Minibinder design against a death domain-containing protein

The target is a death domain-containing protein from Autobranchia.

Target sequence: MSVKPGTKVEPKRSLSAASKKPKESAVLSDGSLAILAREISLDKLNGLVLCMYLNIPNTTIVQASNDATPRGLIDATDTAKIETTQKLLLLWKQLRVGKKEKDNVKELETALREMGKAEIADIIHDKDANNVELSSEALSSA

Starting binder: NESPFEAYRRLLREAAEARAQMTAFYERENGGYVTPEQQARIDDFWRTQQEKGLRRLKELLRERRAAGLPLQ

A model of the two together, with the target as the first chain:
Amino acid sequence: MSVKPGTKVEPKRSLSAASKKPKESAVLSDGSLAILAREISLDKLNGLVLCMYLNIPNTTIVQASNDATPRGLIDATDTAKIETTQKLLLLWKQLRVGKKEKDNVKELETALREMGKAEIADIIHDKDANNVELSSEALSSA
Amino acid sequence: NESPFEAYRRLLREAAEARAQMTAFYERENGGYVTPEQQARIDDFWRTQQEKGLRRLKELLRERRAAGLPLQ
């Protein structure tokens, strides 16, 4: 008499880590960074400050500024300020190709906290945890 | 009591004024124009001052954070 315990039941497919985050973080999408650039650049020179805290070289910041406005950003239009910040954030992301997206998000959060924008950093942290892009409504409430 | 932002604006405005003075001086020397070599010197001065201004802004922001003061 042979009793074979158990037909081997094939386990259901595990969806553990594969479904939790896309490979690219939604808060670092080109659209999310464009929204961030718009919101951070509307007041003072906060776009330049963010770029400095992200350790973008000053020579690169100056070049992007001069490409947008030869007289510099101090008296520039809002459009020129936003364009400069957006270009620099996209360049920052491009230089991070091959690094973990979570580390890039953490670097962005840290830079924002160091420059006194903890509320924006908290929003980015929450949106990243939910794998959702940034929105103008979320950032303008900060 | 000048904020880091106000200091940065002042430094860059002073540099912009010096840039304009360099341009005006070369135009007087040349009878109404600036040579390509003179323009390159003006542009190098402007870039150098912009980079110094950013470096100073970052220093001032770091000092305020270390002192527990608002950054703006």

All structures and binding outcomes here are computed predictions, and none has been measured in an experiment.

Round 1's mutation, R9A, is worth a look because it improves predicted binding. In the binder's first helix, R9 forms a salt bridge with target D75 and both touches target I74 and hydrogen-bonds to its backbone. Alanine keeps only the nonpolar contact with I74, so the contacts alone do not explain the gain. The R9A design becomes the reference, the best so far and the base for further mutations.

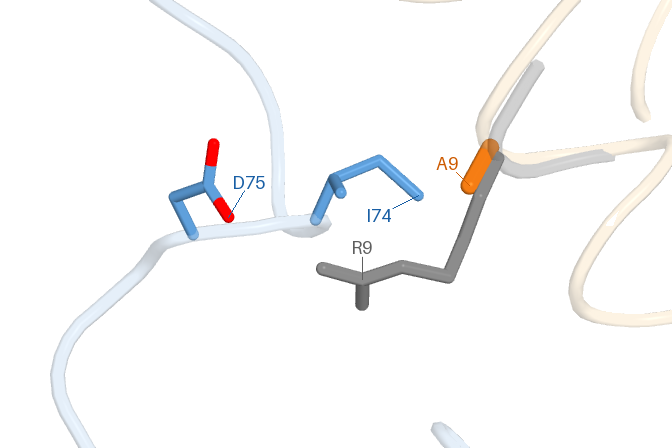
R9A beside target I74 and D75, with the old side chain gray, the new one orange and target residues blue. Each close-up shows one of several predicted models, with close polar atoms joined by dashes; only those that persist from model to model count as bonds in the text.

For round 2's Q50M variant, we'd expect much weaker binding than the reference's. Q50, in the binder's second helix, rests against target V62 and hydrogen-bonds to target N66. Methionine touches both but lacks the amide for that bond, which may be the cost. Binder W46 also loses its hydrogen bond to the backbone of target P70.

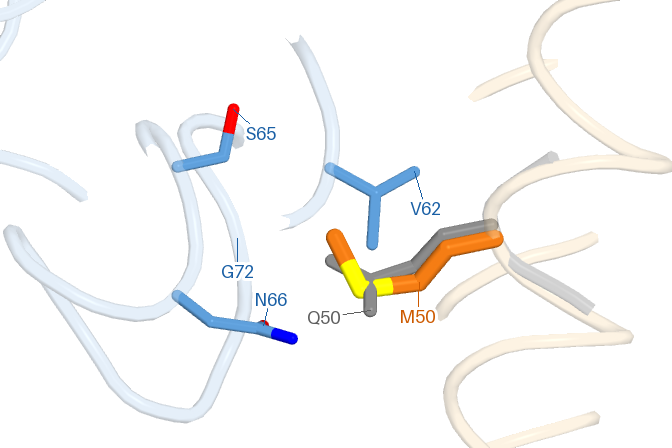
Q50M with target V62, S65, N66 and G72.

Basically, W46M in round 3 pushes predicted binding sharply downward. The tryptophan, in the second helix, bonds to the backbone of target P70 and lies against target R71, while methionine finds no lasting contact. Binder R13 and R19 also lose their links to target D75 and P70, respectively, suggesting that the large ring helps seat the binder on this target loop.

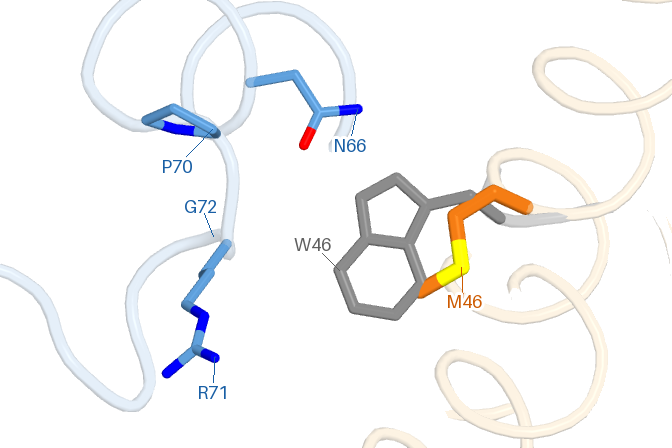
W46M with target N66, P70, R71 and G72.

L54P, in round 4, is notable because it severely impairs predicted binding. L54 reaches from the second helix to target M52, N58 and I61, and with proline the binder cannot be placed reliably on the target. Proline removes nonpolar bulk and probably distorts the helix too.

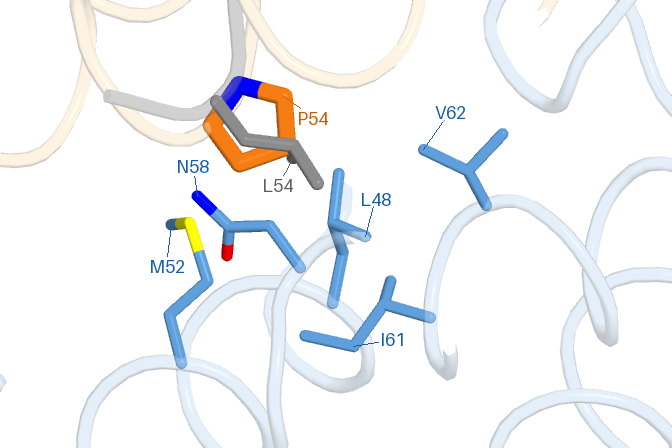
L54P laid onto the earlier design's pose, with target L48, M52, N58, I61 and V62.

With Q50F in round 5, we'd expect binding to fall far below the reference's. The ring touches target V62, S65 and G72, but the bond to target N66 disappears, as does binder W46's bond to target P70. Both hydrophobic replacements find contacts and still fare badly, which points to a need for glutamine's polar end.

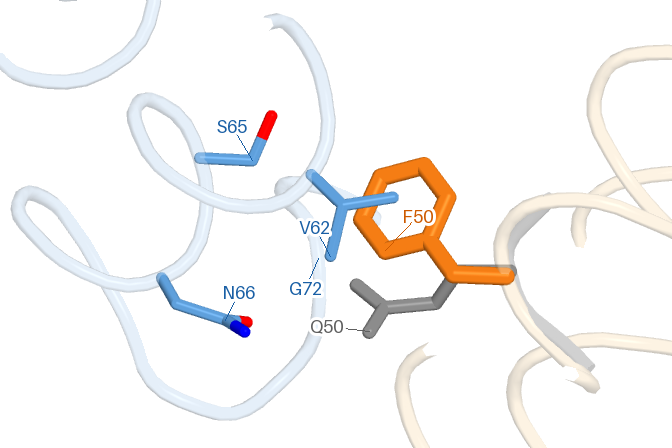
Q50F with target V62, S65, N66 and G72.

In round 6, L54F drives modelled binding steeply down. Phenylalanine stays against target N58 and I61 and reaches target L48 and V62, but gives up target M52. Being hydrophobic is apparently not enough here, and the flat, larger ring may fit less well than branched leucine.

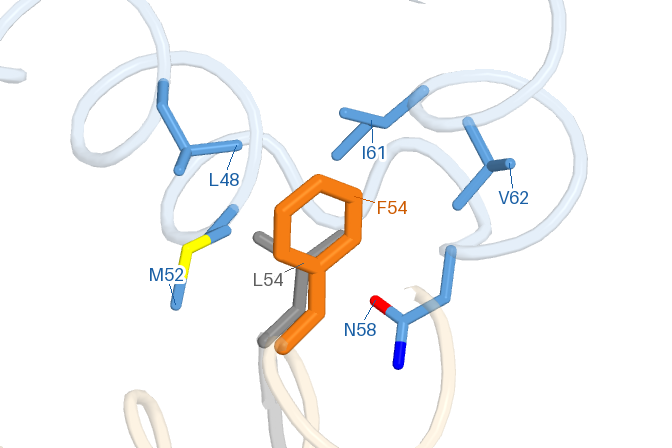
L54F with target L48, M52, N58, I61 and V62.

Round 7's R47P deserves a look because it impairs predicted binding. Arginine leans from the second helix onto target V62, which proline only grazes. The reduced contact and proline's inability to donate a helical backbone hydrogen bond could both contribute.

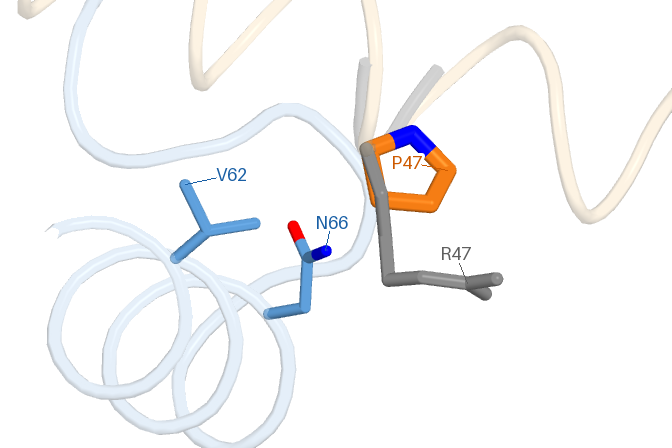
R47P with target V62 and N66.

For L54T in round 8, we'd expect far weaker binding than the reference's. Leucine's contacts with target M52, N58 and I61 give way to an uncertain placement of the whole binder. Threonine is shorter, more polar and less suited to helices, so it probably cannot fill this largely nonpolar site.

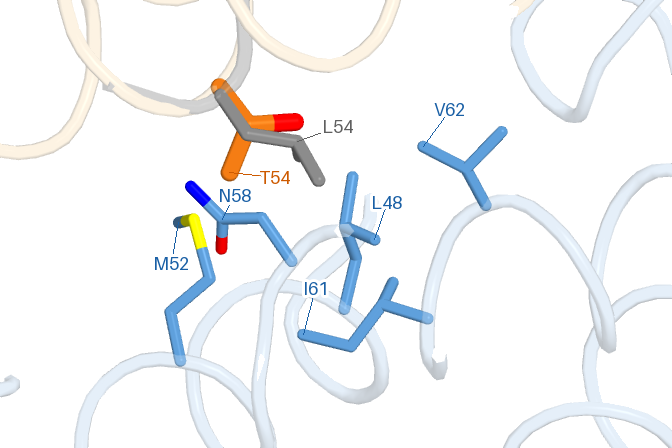
L54T laid onto the earlier design's pose, with target L48, M52, N58, I61 and V62.

Put simply, round 9's R13V sends predicted binding a long way down. R13, in the first helix, pairs its positive charge with target D75. Short, uncharged valine holds no steady contact with the target, so the lost salt bridge is the likely cause.

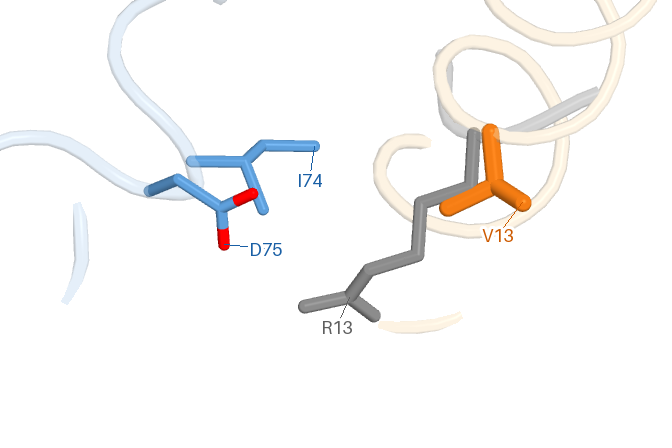
R13V with target I74 and D75.

Round 10 combines L54S and R62V, a pair that greatly impairs predicted binding. In the reference, binder L54 sits among target M52, N58 and I61, while binder R62, further along the second helix, only brushes target Y53. The variant has no dependable bound arrangement. Earlier results at position 54 make the small, polar serine the likelier cause, but neither mutation is tested alone.

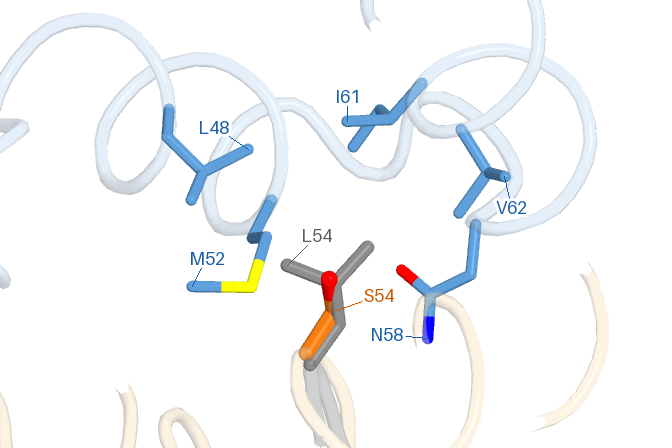
L54S laid onto the earlier design's pose, with target L48, M52, N58, I61 and V62.

For round 11's variant, R13A with R47L, we'd expect binding to be much weaker than the reference's. Leucine preserves position 47's contact with target V62, whereas alanine loses the salt bridge to target D75 and makes no stable contact instead. This resembles R13V, although a cost from R47L cannot be excluded.

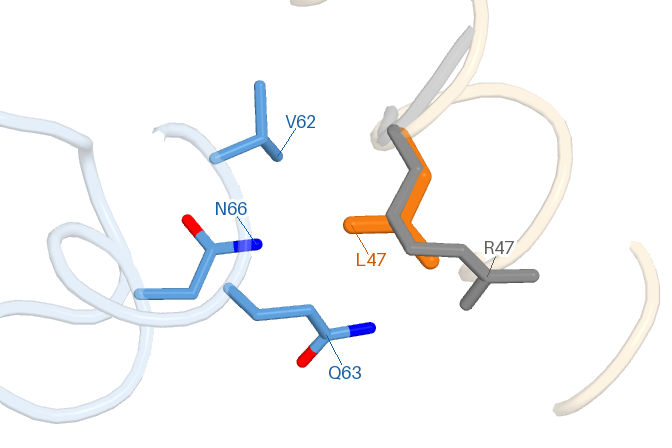
R47L with target V62, Q63 and N66.

Basically, R13E in round 12 pushes predicted binding downward. Glutamate cannot pair with the equally negative target D75, but it does lie against target I74. That contact may be why reversing the charge costs less than substituting valine.

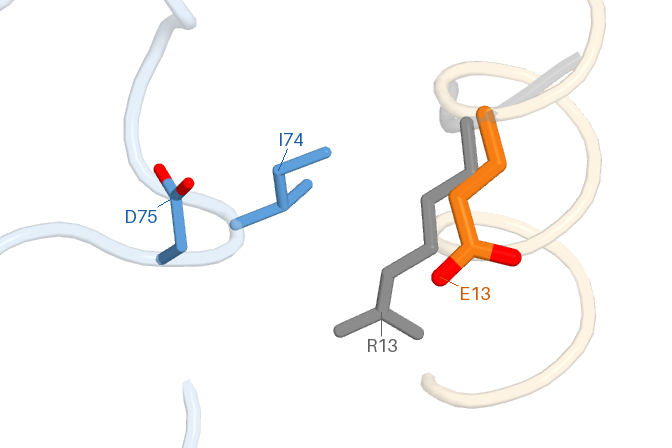
R13E with target I74 and D75.

K58L, in round 13, merits attention because it improves predicted binding. The lysine, in the second helix, touches target M52 and hydrogen-bonds to its backbone. Leucine gives up the bond and lies against both target M52 and Y53, whose largely nonpolar side chains plausibly suit it better. The reference now carries R9A and K58L.

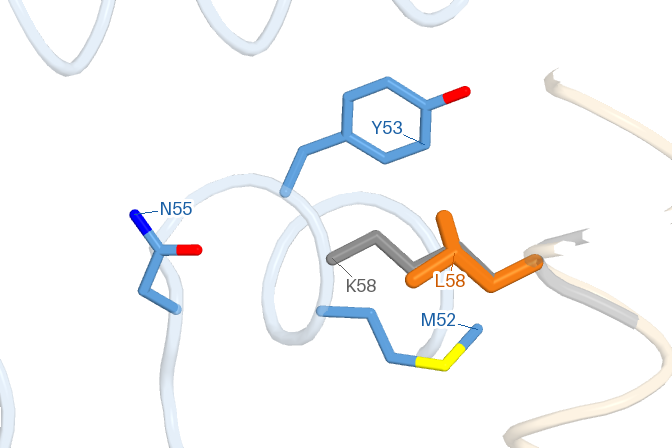
K58L with target M52, Y53 and N55.

For A16L with L61A in round 14, we'd expect stronger binding than the reference's. In the first helix, A16 has no steady partner, while leucine reaches target R71. In the second, shortening L61 trades its contact with target V49 for a faint touch on target Y53. Elsewhere, binder F5 gains target N46 and binder L12 gains target G72 and I74, though some contacts lapse, including binder W46's bond to target P70. Closer seating of the first helix may explain the gain, but neither mutation can be credited alone. Both join the reference.

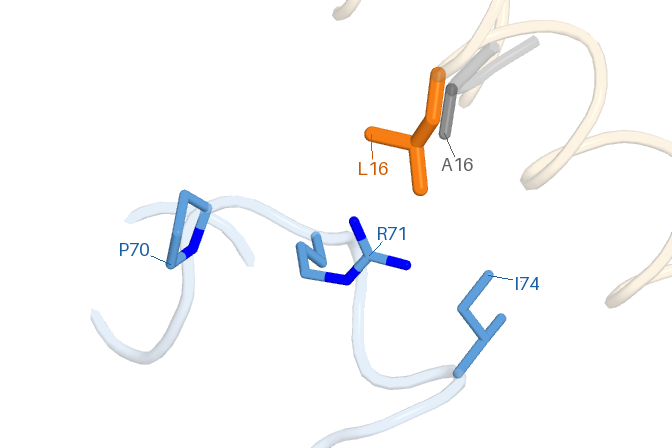
A16L with target P70, R71 and I74.

Round 15 tries W46M on this new reference, and it pushes predicted binding down. Tryptophan now rests on target R71 without the backbone bond, and methionine again finds no lasting partner. The ring's broad surface therefore seems useful in its own right.

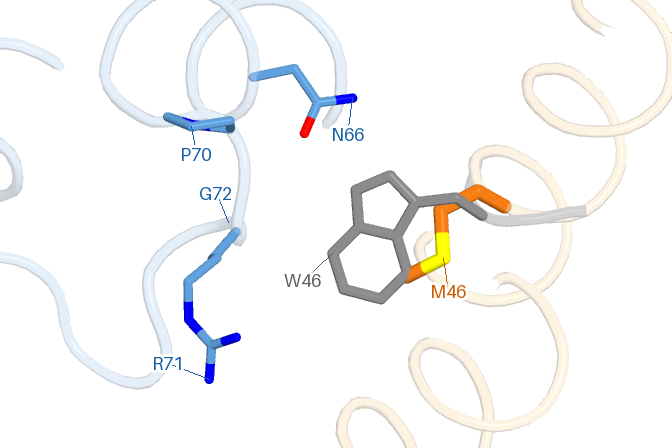
W46M with target N66, P70, R71 and G72.

Round 16's Q72Y is worth noting because it strongly impairs predicted binding. At the end of the binder's terminal loop, glutamine and tyrosine both touch target K44, so the local contact does not explain the drop. Further away, binder L12, R47 and L54 lose target G72, V62 and L48, respectively, while binder W46 gains a hydrogen bond to target N66. The binder may sit differently as a whole, and the mutation is not kept.

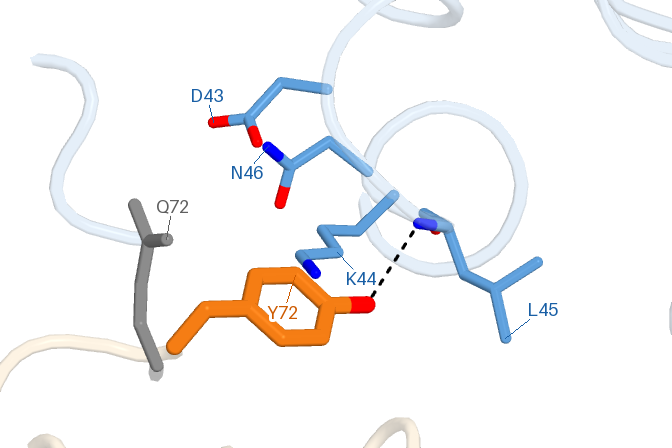
Q72Y with target D43, K44, L45 and N46.

The best design overall comes from round 14 and carries R9A, A16L, K58L and L61A. It is predicted to bind far better than the starting binder, with a confidently modelled interface.

Final sequence: NESPFEAYARLLREALEARAQMTAFYERENGGYVTPEQQARIDDFWRTQQEKGLRRLLELARERRAAGLPLQ

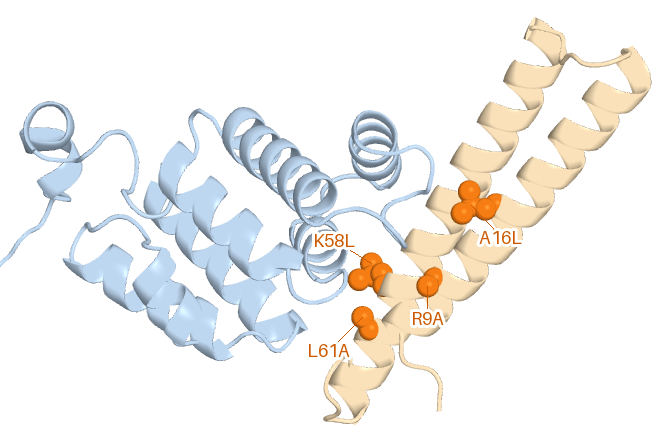
The final complex, with the target pale blue, the binder pale orange and side chains that differ from the start as orange spheres.

Against this target, the predictions favor a largely nonpolar binder face with a few specific polar partners. In the binder's first helix, F5, Y8, A9 and L12 cover the area around target L45, L48 and I74, with alanine preferred to arginine at position 9. Binder L16 reaches target R71 and is favored in combination with binder A61. Position 13 does best as arginine, paired with target D75.

In the second helix, the predictions favor tryptophan at 46 against target R71, glutamine at 50 for its bond to target N66, leucine at 54 among target L48, M52, N58 and I61, and leucine at 58 against target M52 and Y53. They argue against proline at binder positions 47 and 54, small polar residues or phenylalanine at 54, hydrophobic replacements at 50, methionine at 46, short or acidic side chains at 13, and tyrosine at 72.